# Substitutions in a nanobody against a type III secretion protein

The target is a type III secretion protein from Pseudomonas tolaasii.

Target sequence: MNDALAWARWWAFPWLTAHADWGRFSPETLYRSHHVSASAMLGISPCLAPPLSTAVLRLTQVSEQALDRALTLVDYISHNTAASFLPEDEQLWCRRFSKALPPNTLPLYDDAALHLLRLWVEPATWQRLRLRFARQRVLDLEKNERFFHDTHIRLDTLWQAVVWRITTLPTNGTPTDSNSLDTDDVMPSKT

Starting nanobody, numbered sequentially rather than by an antibody scheme: EVQLVESGGGLVQPGGSLRLSCAASGRTSSIYRMGWFRQAPGKGRELVASIRADDPIAYYPDSVEGRFTISRDNAKRMVYLQMNSLRAEDTAVYYCAALVRLEPGEKETYWGQGTQVTVSS

Backbone model:
Amino acid sequence: MNDALAWARWWAFPWLTAHADWGRFSPETLYRSHHVSASAMLGISPCLAPPLSTAVLRLTQVSEQALDRALTLVDYISHNTAASFLPEDEQLWCRRFSKALPPNTLPLYDDAALHLLRLWVEPATWQRLRLRFARQRVLDLEKNERFFHDTHIRLDTLWQAVVWRITTLPTNGTPTDSNSLDTDDVMPSKT
Amino acid sequence: EVQLVESGGGLVQPGGSLRLSCAASGRTSSIYRMGWFRQAPGKGRELVASIRADDPIAYYPDSVEGRFTISRDNAKRMVYLQMNSLRAEDTAVYYCAALVRLEPGEKETYWGQGTQVTVSS
Repeated sequence: MNDALAWARWWAFPWLTAHADWGRFSPETLYRSHHVSASAMLGISPCLAPPLSTAVLRLTQVSEQALDRALTLVDYISHNTAASFLPEDEQLWCRRFSKALPPNTLPLYDDAALHLLRLWVEPATWQRLRLRFARQRVLDLEKNERFFHDTHIRLDTLWQAVVWRITTLPTNGTPTDSNSLDTDDVMPSKT
Repeated sequence: EVQLVESGGGLVQPGGSLRLSCAASGRTSSIYRMGWFRQAPGKGRELVASIRADDPIAYYPDSVEGRFTISRDNAKRMVYLQMNSLRAEDTAVYYCAALVRLEPGEKETYWGQGTQVTVSS
């Protein structure tokens, strides 16, 4: 399926890839009345799909394990204040990357990576993307408006790099044939 | 405070299996993530499995993927590591760890005392 079609389908039916906590949705949601009910139940406002974001689309397609890995990488990069629950090679990558992103505006509270994801995307995109995560986790996050900063440019760099890593260097894959242990594992900063 | 106590280590032949258990006590509601680490002689401590406290999504490095399984029982405040197809290079002290929120913006890792796993032919 090409990316443009996958994007449009996800935008219209984000619950089809949702975490089980959000409920089960039947094929009847293809009909307008059931679609309206599903959207309302999930707190999704109708709106036109924005331009394709390849990085966001990949986050809707990867396994739950890969999605958790992405958030763990971001959490490590943003905090770097406690022992990481990442393999050593991933810790090394994160440390090299975090030197390129100043930590002065990082969130310090629960589920920092999920907060940064919410801040990175537009509100309508968040309404749909949040379904990839456990429902209570999202509800707890949405009660907490503690993080506010002006580093949105660096958020795009952060998420583009993390999505690249989890989609080109999967967890149970070997390093790529290119020397992935060098700085080549970190996307170059263009900013 | 969080206390972690491991059990289930021992001696096993290559290809064998062991199941490690970790009992968590104290302020366990503050735990974000639990995991298992191992430290072989002369090496640093490395992650071998982790799992979120609020979601059963697990993470494994390549060296153990497909052989080790982490699971949790929140009602019993237990975390388990099922280790299958054990190899000599799996010989290490295995530590249970918990990533705990102490205060807003402050996280800390708590460690158990460790349990020895020896894989020897």

Nothing here has been measured: every structure and every effect on binding is a computed prediction.

## L99→M

This candidate is predicted to bind far worse than the starting design, our first incumbent. In CDR3, L99 packs against the target's F85, and with methionine the complex cannot be modelled reliably. Both side chains are hydrophobic, so the fit probably depends on leucine's compact, branched shape.

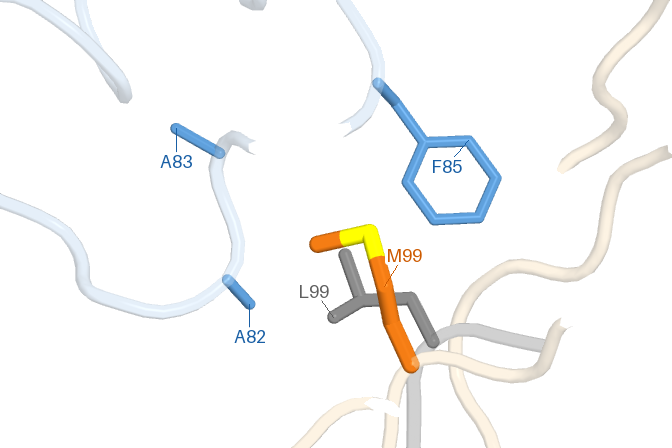
L99→M near target A82, A83 and F85, with the old side chain gray, the new one orange and target residues blue. The close-ups each come from a single predicted structure, whose polar contacts are dashed; some don't hold up in repeat predictions, and the text doesn't count them.

## G35→N

The predicted effect of G35→N, in CDR1, is strongly negative. Glycine only grazes target F85, and asparagine leaves no dependable binding arrangement. Having no side chain may be what makes room for the aromatic ring.

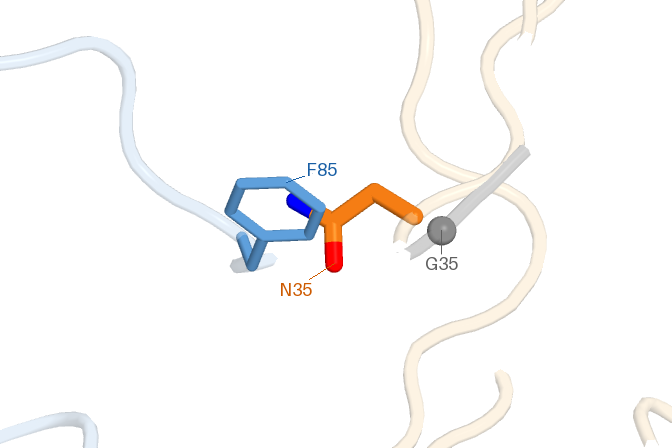
G35→N near target F85, with the candidate overlaid on the incumbent's pose.

## I57→T

With threonine at this CDR2 position, the nanobody is predicted to bind much worse. I57 rests against target E64 and D68, whose side chains offer carbon surface as well as charge. The candidate has no trustworthy pose, perhaps because the smaller, more polar threonine covers that helix poorly.

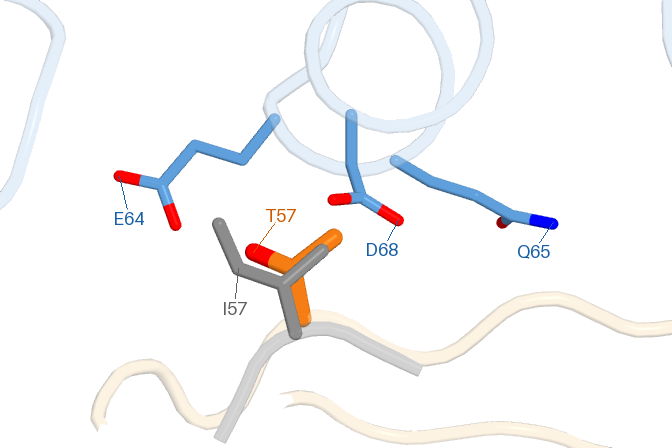
I57→T beside target E64, Q65 and D68, overlaid on the incumbent's pose.

## D55→Y

D55→Y has a large negative predicted effect. The CDR2 aspartate packs against target H19 and hydrogen-bonds to it, despite the like charge of target E64 nearby. Tyrosine removes that charge, yet the pose becomes uncertain. Losing the carboxylate or adding a bulky ring may outweigh any relief from repulsion.

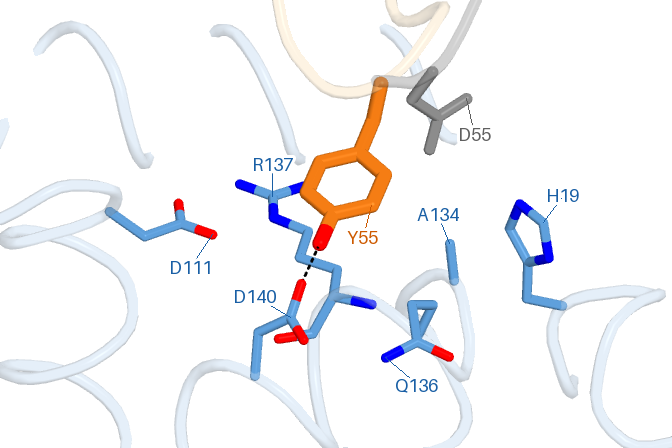
D55→Y among target residues including H19, A134 and R137.

## R33→E

Reversing this CDR1 charge gives a candidate predicted to bind far worse. R33 forms a salt bridge with target D68, hydrogen-bonds to T72 and lies against F85. Glutamate would put a negative charge opposite D68, a likely reason that no convincing complex emerges.

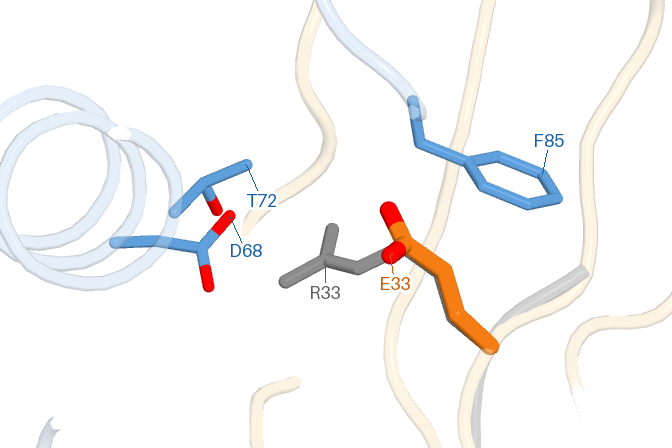
R33→E near target D68, T72 and F85, overlaid on the incumbent's pose.

## A58→T

The predicted effect is positive, and this candidate becomes the incumbent. Alanine and threonine at this CDR2 position both just brush target Q65, so the contacts do not explain the gain. Threonine is comfortable in β-strands and might steady the local backbone.

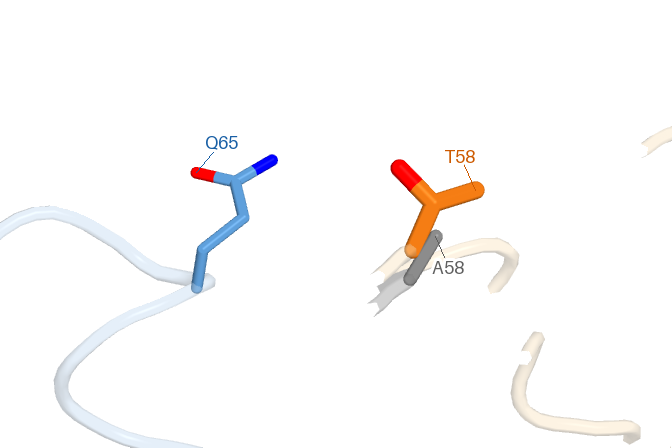
A58→T beside target Q65.

## T58→D

Aspartate at the same position is predicted to bind worse than the incumbent, so T58 stays. D58 turns threonine's faint contact with target Q65 into a hydrogen bond, but a new bond need not be a net gain. The cost may come from bringing negative charge toward the helix bearing target E64 and D68.

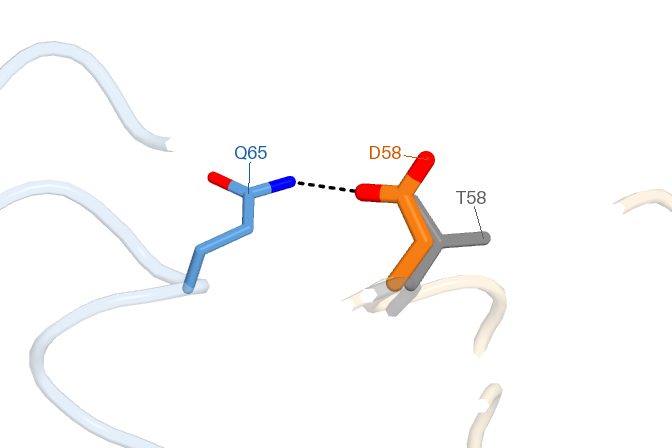
T58→D beside target Q65.

## R101→K

Predicted binding is essentially unchanged by R101→K, and the incumbent keeps arginine. In CDR3, R101 both packs against target D110 and forms a salt bridge with it, while lysine keeps only the packing. That bridge therefore seems dispensable, at least while a long, positive side chain remains.

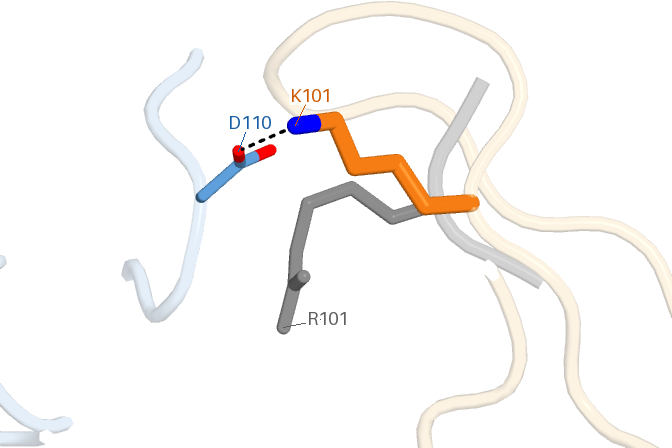
R101→K beside target D110.

## Y59→V

This CDR2 substitution is predicted to make binding much worse. Y59 lies against target P87, and with valine the nanobody has no reliable placement. Aromatic faces pair well with proline rings, and valine is probably too short to stand in.

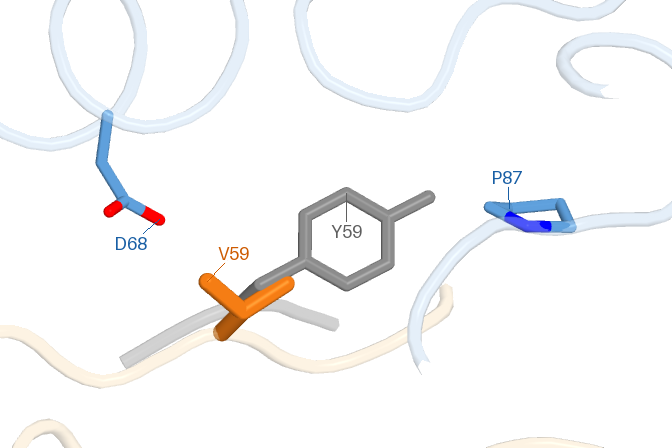
Y59→V near target D68 and P87.

## G105→M

For G105→M the predicted effect is sharply negative. This CDR3 glycine lightly touches target H79, Y109 and D110, whereas methionine yields no credible pose. The loop may need glycine's backbone freedom, or there may be no space for a long side chain.

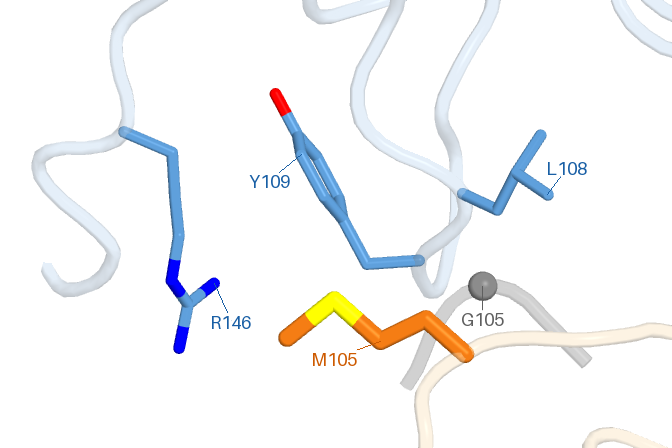
G105→M near target L108, Y109 and R146.

## G35→D

The aspartate candidate is predicted to bind far worse. Glycine's light touch on target F85 disappears, the nanobody adopts a different pose, and D35 makes no consistent contact with the target. Taken with G35→N, this suggests that added bulk or polarity is unwelcome here, even without a charge.

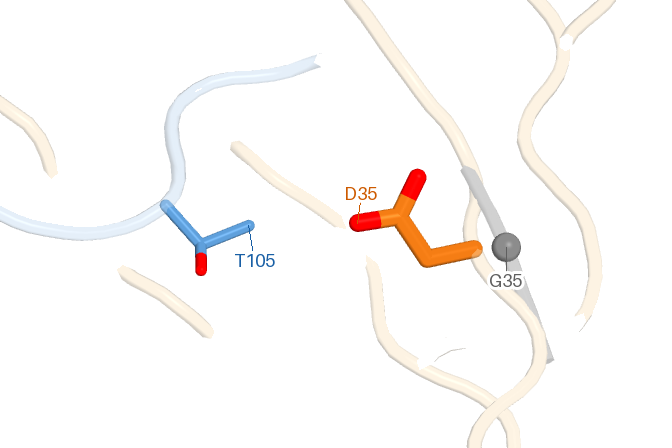
G35→D with target T105 drawn and the incumbent laid onto the new pose.

## D55→E

Lengthening this CDR2 acid gives a nanobody predicted to bind better, and E55 joins T58 in the incumbent. Like aspartate, glutamate packs against target H19, hydrogen-bonds to it and sits near E64, so the contacts alone do not account for the improvement. The extra methylene may allow better geometry while preserving the carboxylate that tyrosine lacks.

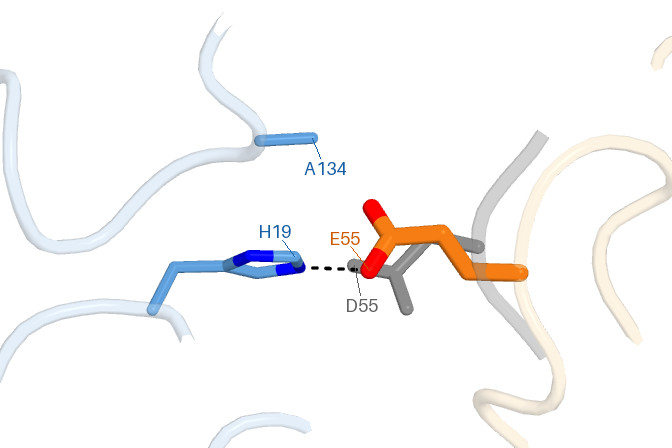
D55→E near target H19 and A134.

## E103→F

A large negative effect is predicted for E103→F. The CDR3 glutamate has no persistent target contact, yet phenylalanine leaves the binding mode unresolved. No lost contact explains this, though a large hydrophobic ring could change how the loop folds.

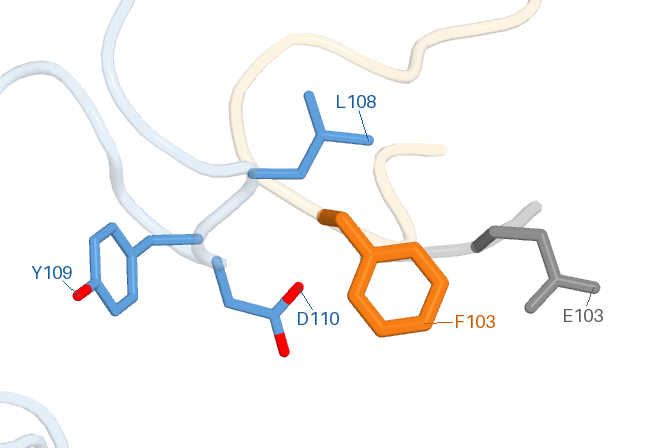
E103→F near target L108, Y109 and D110, overlaid on the incumbent's pose.

## E106→P

With proline at this CDR3 position, the candidate is predicted to bind better and takes over as the incumbent. E106 makes no lasting contact, whereas P106 packs against target N80 and T81. Next door, the backbone of binder K107 gains hydrogen bonds to the backbone of target N80 and A82. Binder T109 also settles against target S84, although binder L47 loses its packing on target L86.

Proline restricts backbone rotation, so it plausibly holds CDR3 in a shape that pairs with the target loop. A substitution can thus act through its neighbours as well as its own side chain.

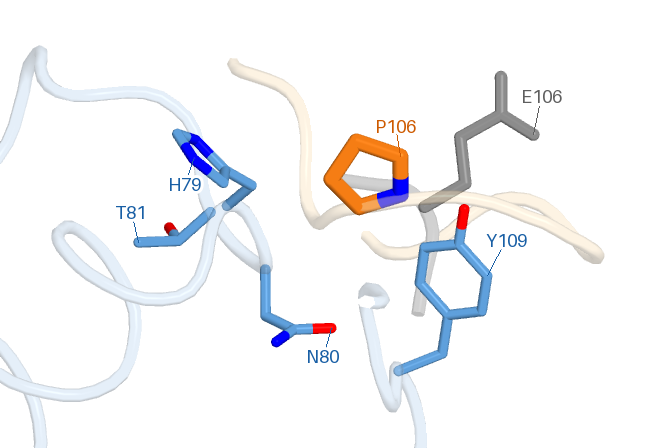
E106→P beside target H79, N80, T81 and Y109.

## A97→E

The predicted effect of this CDR3 substitution is heavily negative. A97 packs against target F85, and glutamate gives no well-defined complex. A larger, charged side chain probably crowds the ring and is costly to bury beside it.

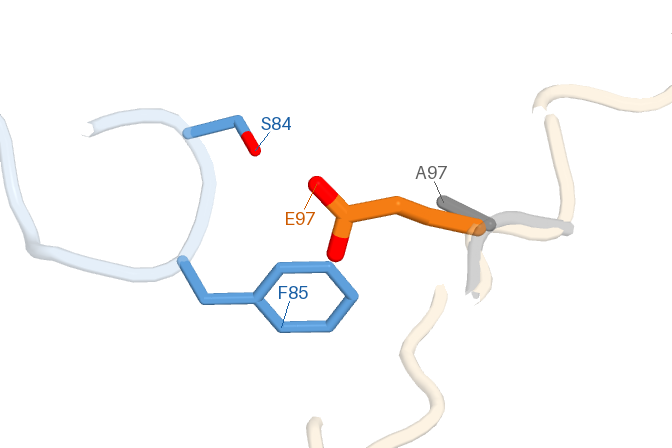
A97→E near target S84 and F85, overlaid on the incumbent's pose.

## E108→Y

Tyrosine here is predicted to bind much worse than the incumbent. E108, in CDR3, makes only glancing contact with target A82, and the candidate cannot be placed with confidence. So slight a contact explains little, but the ring might disturb the neighbouring backbone pairing of binder K107.

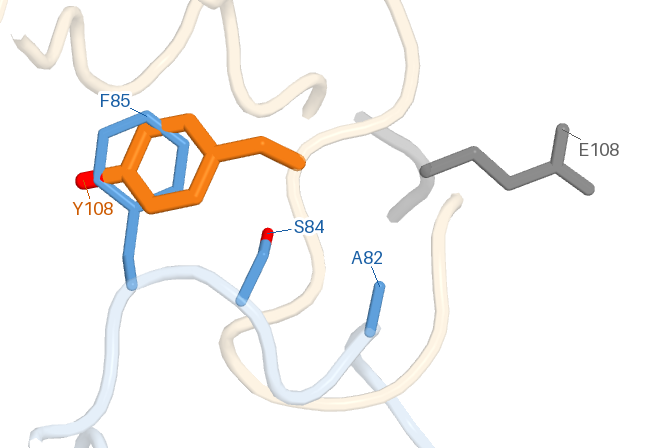
E108→Y near target A82, S84 and F85, overlaid on the incumbent's pose.

## The final design

The best design overall carries D55→E/A58→T/E106→P. It is predicted to bind far better than the starting nanobody, and its interface is modelled with confidence.

Final sequence: EVQLVESGGGLVQPGGSLRLSCAASGRTSSIYRMGWFRQAPGKGRELVASIRADEPITYYPDSVEGRFTISRDNAKRMVYLQMNSLRAEDTAVYYCAALVRLEPGPKETYWGQGTQVTVSS

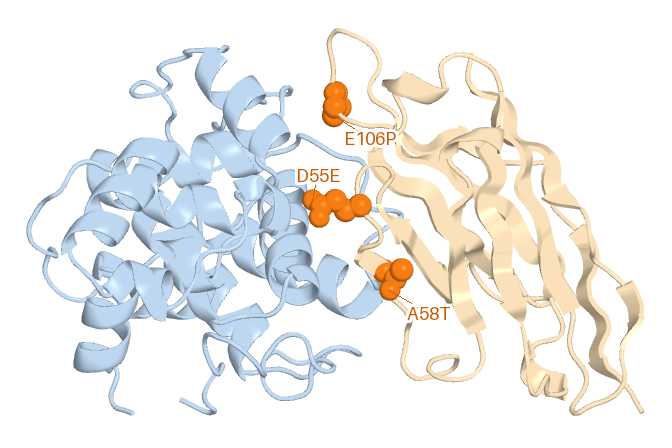
The whole final complex, with the target pale blue, the nanobody pale orange and the side chains that differ from the start as orange spheres.

## What this target wants from a binder

The predictions favor a close fit around target F85, supplied by binder R33, F37, L47, S50, A97 and L99. Keep branched leucine at 99, small alanine at 97 and glycine at 35. Positions 37, 47 and 50 are not varied, so their preferences remain open.

Along the target's acidic helix, the predictions favor positive R33 opposite D68, which also forms a salt bridge with binder R52 in the final model. In CDR2, they prefer glutamate at 55 for target H19, hydrophobic isoleucine at 57, neutral threonine at 58 and aromatic Y59 against target P87.

In CDR3, the favored arrangement has glycine at 105 and proline at 106, with binder K107 pairing its backbone with target N80 and A82 and forming a salt bridge with D75. Either arginine or lysine serves at 101, opposite target D110.

Avoid acids at binder positions 33, 35, 58 and 97, and aromatic rings at 55, 103 and 108. Even where the existing residue makes little or no contact, added bulk can be predicted to cost a great deal.